# Reading the interface of a minibinder for dihydroneopterin aldolase

The starting design is an 82-residue helical minibinder aimed at 7,8-dihydroneopterin aldolase from Bacteroidales.

Target: MAMTTKIEVNGLRMQGYHGVFAQETRVGNLFSYDVEVIVPWLDAAGSDDISLTVSYADIVDVVREVNAEPSRLLEHLALRLRQALLGRFGEIEGGRVRVAKLTPPVAGSEMDSAAVVIEW

Starting design: MSAEEISKMIKEFLEILYEFRSISEKNEELRVYSRNARRLARYFLDELEDPDISEADQEEILEKVKVIKEFFAELLEKARSQ

Co-folded model of the target and the binder:
């Protein structure tokens, strides 16, 4: 069986304006992103050539680009992130994204986070 | 902006959040706003403490801090008038 590589970016935090509440759209929330992409084993691992692999820095750039445009629904944000990863990296064979809104300002409910996960 | 001006702005921001937290203990909606704001404030303070932060990034964060400060000052005024 051919080897595969799993590249992970975990706990990537940034402010975003996703949501519909006034505080969310004006002040924002802190978001946490976990991204896992599965690619075939590439000659980059054997040759130390960064041009031959998906780098975690490229994944961070994709997350930043997606995060910069507000989404109303966390589900939509997660879908946009998956689509952006697939559009940027043709070699992805599978993956997982988790988008989490930390300490969301939901009256009547105190919670550490609300999150959506998409696996493919 | 000078280091002294930045320090003063951060101090004023934290004072508003502290006062808001105190008042928010009476109102569950305000409590969740306070908790949310404090997490975001910690995130920005950590970024501002980075010795390699660019002047452009620093200014962007300080502008966001200003907006957040204004929003919570408005909420604080509204809570006091209830």

The binder's helix 2 lies across target strand residues, including Q15, N29 and L30, and reaches the loop running from T103 to D112. Helix 3 sits against a target helix carrying Q23, R26 and V27. Every structure and effect on binding described here is computed rather than measured. Each step modifies the parent sequence, meaning the best design up to that point.

## 1. L40F

Binder L40, in helix 2, packs against target Q15, V27, N29 and L30. Phenylalanine here is computed to be strongly unfavorable. The ring keeps those neighbors and adds target G28, but binder R35 loses its links to target M111 and D112. The extra bulk may shift the helix.

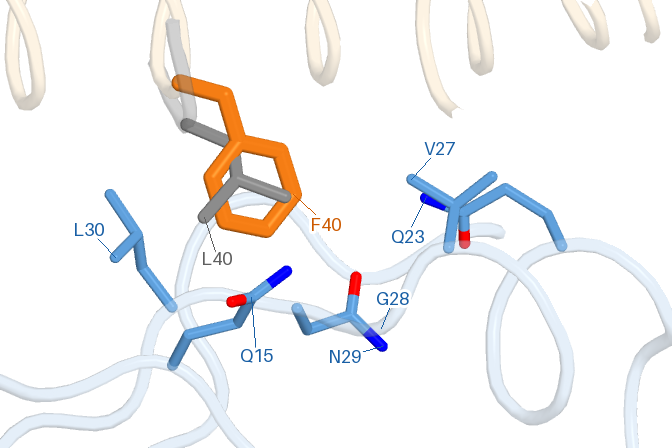
L40F near target Q15, V27, N29 and L30, with the old side chain gray, the new one orange and target residues blue. Each close-up shows one of several predicted models, with close polar atoms joined by dashes; the text counts only contacts that most of the models share.

## 2. N36D and E74Q

Binder N36, in helix 2, hydrogen bonds to target Q23, N29 and the T103 backbone, while E74, in helix 3, forms a salt bridge with target R26. Together the replacements are predicted to diminish binding sharply, and no reliable binding mode emerges. Aspartate cannot donate hydrogen bonds as asparagine does, and glutamine lacks the bridging charge, so either could be responsible.

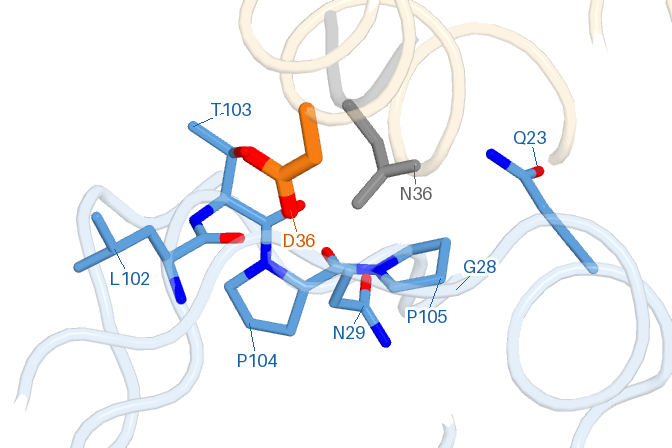
N36D near target Q23, N29 and T103, with the variant laid onto the earlier design's pose.

## 3. L40Y

This step puts tyrosine in place of the binder leucine contacting target Q15, V27, N29 and L30. The computed effect is highly unfavorable. The complex cannot be modelled with confidence, but two aromatic replacements now suggest that this spot has little room for a ring.

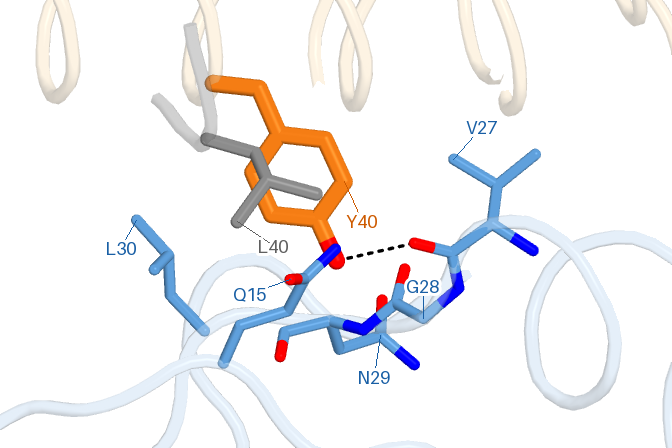
L40Y beside target Q15, V27, N29 and L30.

## 4. K64W and I68A

In binder helix 3, K64 lies against target Q15 and hydrogen bonds to it, and I68 touches target V27. The pair of replacements is predicted to boost binding, and it becomes the parent sequence.

W64 packs against target V27 and hydrogen bonds to its backbone. A68 still touches that valine, and binder F71 gains target A22, although R35 and R39 each lose a hydrogen bond. The smaller alanine may make room for the indole, but neither replacement is tested alone.

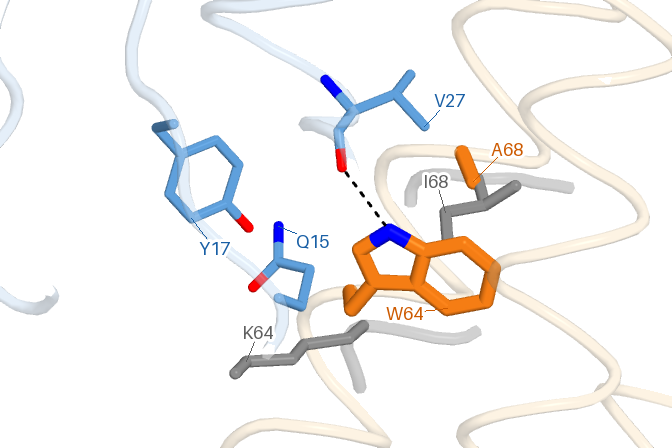
K64W and I68A with target Q15, Y17 and V27.

## 5. E28L, R31A and F71I

In binder helix 2, E28 only grazes target G108, and R31 forms a salt bridge with target E110. F71, in helix 3, rests on target A22, Q23, R26 and V27. This combination is computed to be very unfavorable and yields no trustworthy pose. Losing the charge pair or the broad aromatic contact could each explain that.

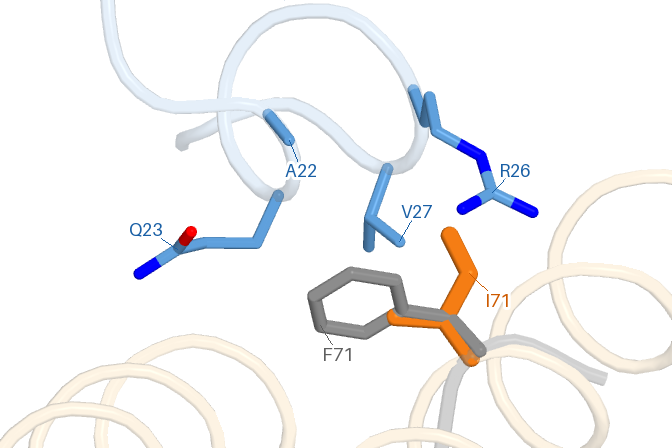
F71I facing target A22, Q23, R26 and V27.

## 6. R31K and N36Y

Binder R31 pairs with target E110, and N36 currently hydrogen bonds to target Q23 and N29. The two replacements are predicted to diminish binding greatly, leaving the binder's placement uncertain. Since lysine keeps the positive charge, a bulky tyrosine in a small polar site is the likelier cause, though that is an inference.

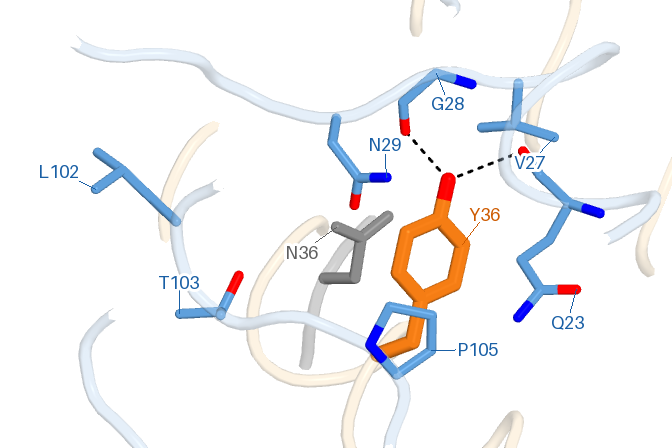
N36Y among target Q23, N29, T103 and P105.

## 7. N36Q

Here the binder's amide, bonded to target Q23 and N29, is lengthened by one methylene. That is computed to be unfavorable. Q36 touches target N29 and T103 and hydrogen bonds to the T103 backbone, but both of the parent's bonds from this position are gone. Reach appears to matter as well as chemistry.

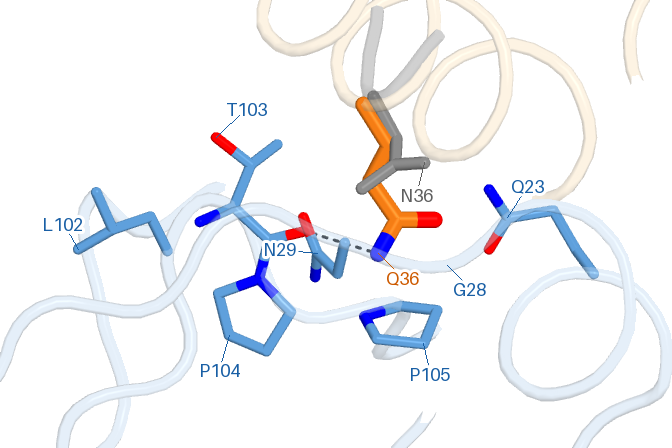
N36Q with target Q23, N29 and T103.

## 8. F71M and E74A

Binder F71 covers target A22, Q23, R26 and V27, and E74 pairs with that same arginine. A large drop in binding is predicted, with no dependable model of the complex. Removing both the ring and the charge probably loosens helix 3's hold around target R26, though their shares cannot be separated.

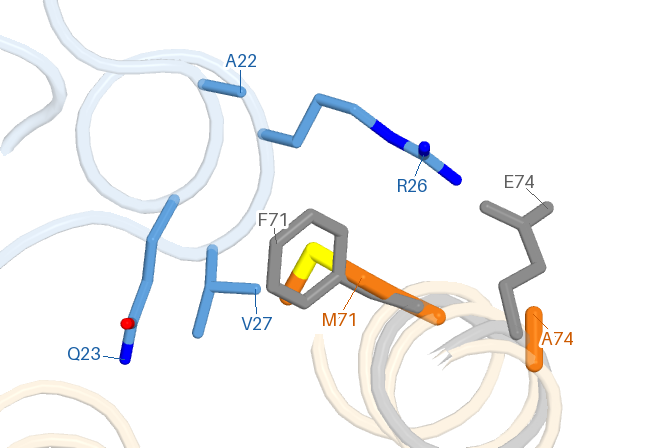
F71M and E74A near target Q23, R26 and V27, with the variant overlaid on the earlier design's pose.

## 9. V67T

Binder V67, in helix 3, makes only marginal contact with target R26. Threonine is computed to be favorable and joins the parent sequence. T67 now packs against the arginine, while binder N36 loses its hydrogen bond to target N29. A similarly sized but more polar side chain may suit this charged neighbor, although no new hydrogen bond appears.

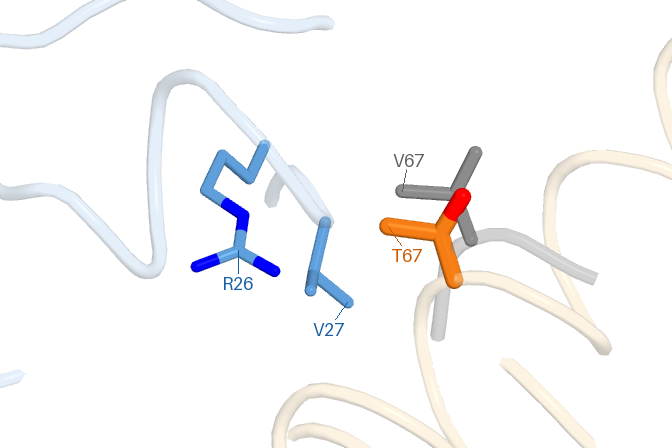
V67T next to target R26 and V27.

## 10. V32L, Y33F and R38A

Along binder helix 2, V32 touches target P105, Y33 touches target Q23 and V27, and R38 has no consistent partner. Predicted binding is essentially unchanged, so the parent sequence stays. L32 merely brushes Q23 and the target loop around P105, F33 keeps the tyrosine's contacts, and A38 remains clear of the target. The tyrosine hydroxyl looks dispensable, unless opposing effects cancel.

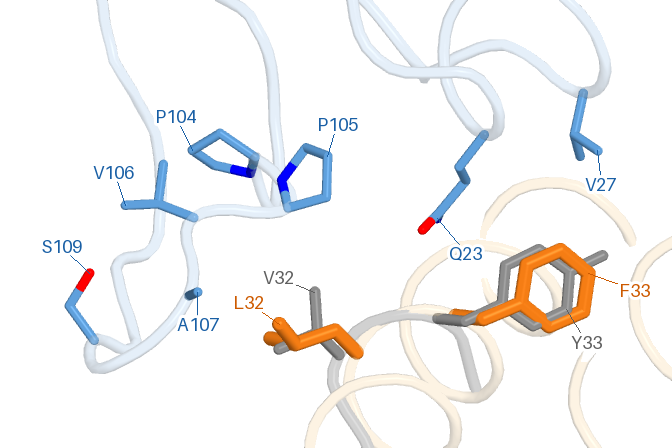
V32L and Y33F with target Q23, V27 and the loop around P105.

## 11. Y33L

Leucine now replaces the binder tyrosine lying against target Q23 and V27. This is predicted to diminish binding. L33 contacts target Q23 and P105 and makes a backbone hydrogen bond to Q23, but it loses V27. An aromatic ring, whether tyrosine or phenylalanine, seems to span this surface better.

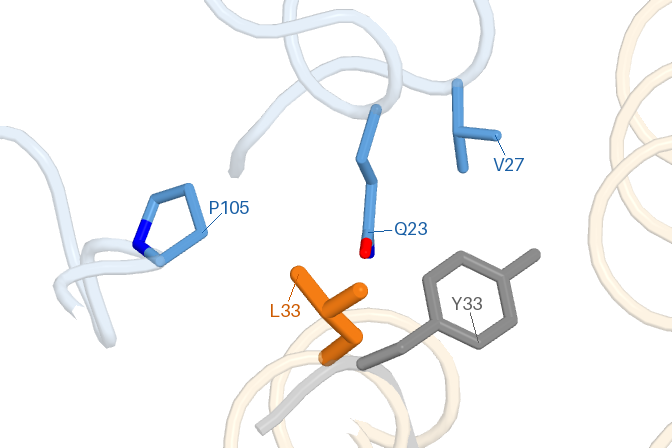
Y33L beside target Q23, V27 and P105.

## 12. R35K

In the parent sequence, binder R35 of helix 2 simply packs against target T103. Lysine is computed to be about neutral and is not kept. It makes the same contact, suggesting that the guanidinium group is not needed here.

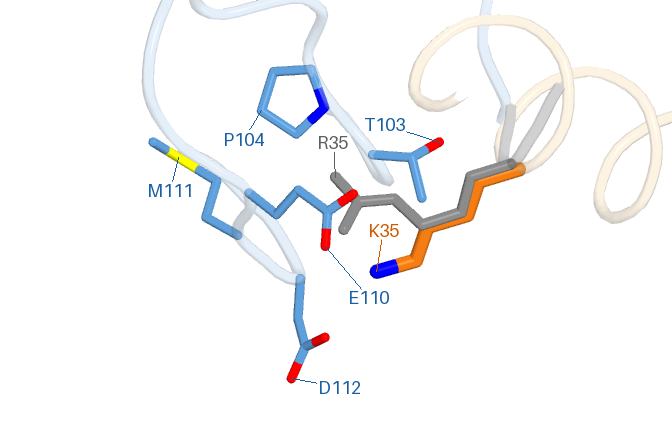
R35K near target T103, E110 and D112.

## 13. R35M

Methionine removes the charge from the same binder position, where arginine touches target T103. Again, little change in binding is predicted, and arginine stays. M35 also rests on T103, so a long side chain, charged or not, appears sufficient.

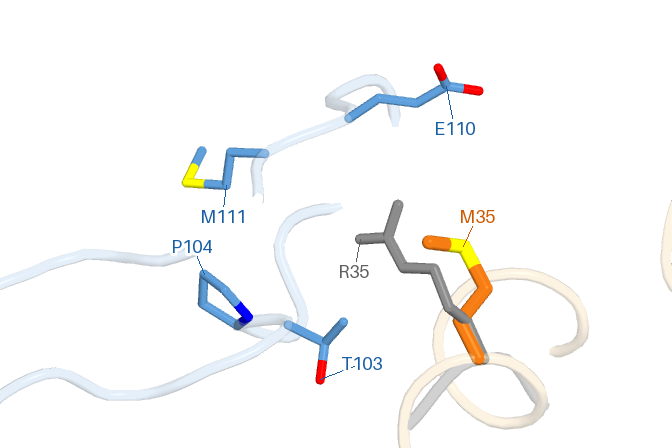
R35M near target T103, P104 and E110.

## 14. L40A

Binder L40, now contacting target Q15, N29 and L30, is trimmed to alanine. The replacement is computed to be heavily unfavorable. A40 scarcely reaches target Q15 and L30, binder N36 trades its bond to the target G28 backbone for one to N29, and T67 loses target R26. Alanine probably underfills a space that the aromatic rings overfill.

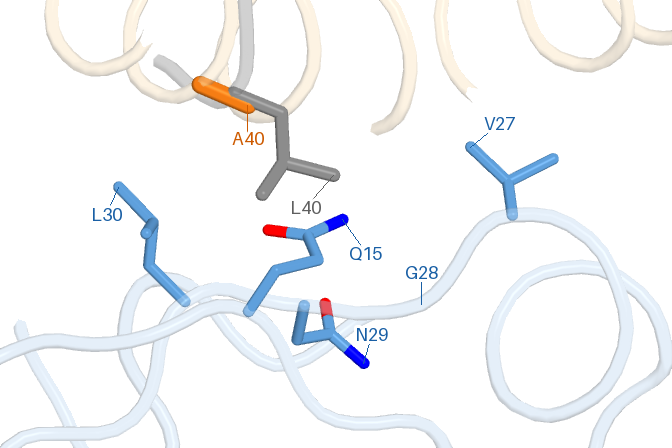
L40A with target Q15, N29 and L30.

## 15. E28D, Y33F and R39L

In helix 2, binder E28 now touches target A107 and hydrogen bonds to the G108 backbone. Binder Y33 lies on target Q23 and V27, and R39 on target L30, L102 and T103. These replacements are predicted to boost binding, and all three are carried forward.

D28 makes only faint contact, F33 and L39 keep their predecessors' partners, and binder Y43 regains target R13. Leucine plausibly suits the two target leucines, and it removes a positive charge that sat near target R13 in the starting design. Still, no variant isolates R39L, so the gain belongs to the group.

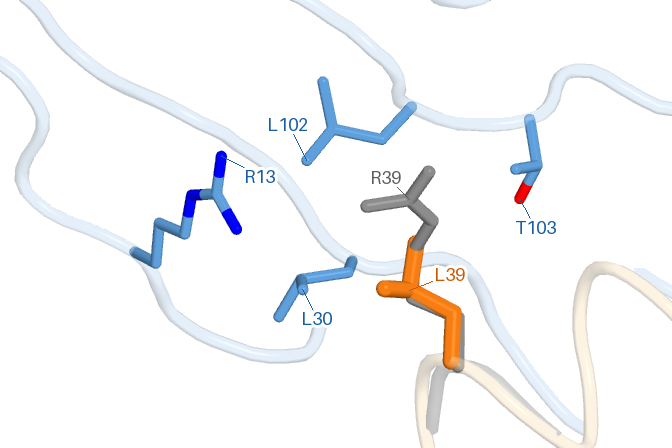
R39L with target R13, L30, L102 and T103.

## 16. F71K

Binder F71 spans target A22, Q23, R26 and V27. Lysine here is predicted to diminish binding severely. K71 retains packing only with target V27 and brings a positive charge close to R26. Lost coverage and repulsion probably both contribute, consistent with the poor showing of the other variants lacking this ring.

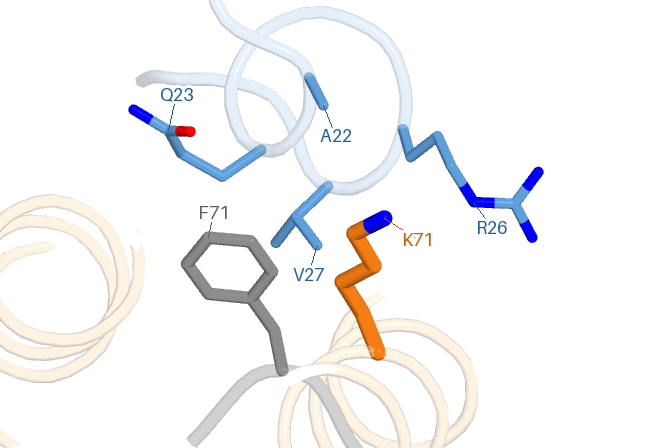
F71K facing target A22, Q23, R26 and V27.

## What this target wants

The best design comes from step 15 and carries E28D, Y33F, R39L, K64W, V67T and I68A. Its interface is modelled with confidence, and it is predicted to bind far better than the starting design.

Final design: MSAEEISKMIKEFLEILYEFRSISEKNDELRVFSRNARLLARYFLDELEDPDISEADQEEILEWVKTAKEFFAELLEKARSQ

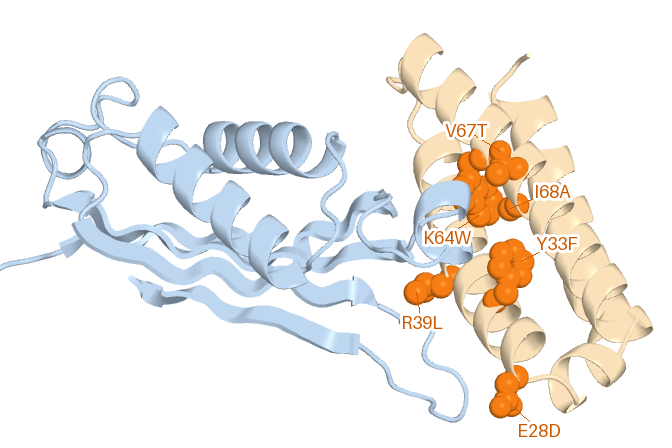
The final complex, with the target pale blue, the binder pale orange and side chains that differ from the start as orange spheres.

On binder helix 2, the predictions favor leucine at 40 against target Q15, N29 and L30, asparagine's short amide at 36, and an aromatic ring at 33 over target Q23 and V27. The best design also places L39 against target L30 and L102, with Y43 and F44 covering target Q15. Position 35 tolerates arginine, lysine or methionine.

On helix 3, they favor F71 across the target helix, T67 beside target R26, and W64 together with A68 around target V27. The salt bridges from binder R31 to target E110 and from binder E74 to target R26 seem worth keeping, though neither is tested alone.

The replacements to avoid, according to these predictions, are rings or alanine at binder position 40, longer side chains at 36, leucine at 33, and loss of the ring at 71, including for a positive charge beside target R26.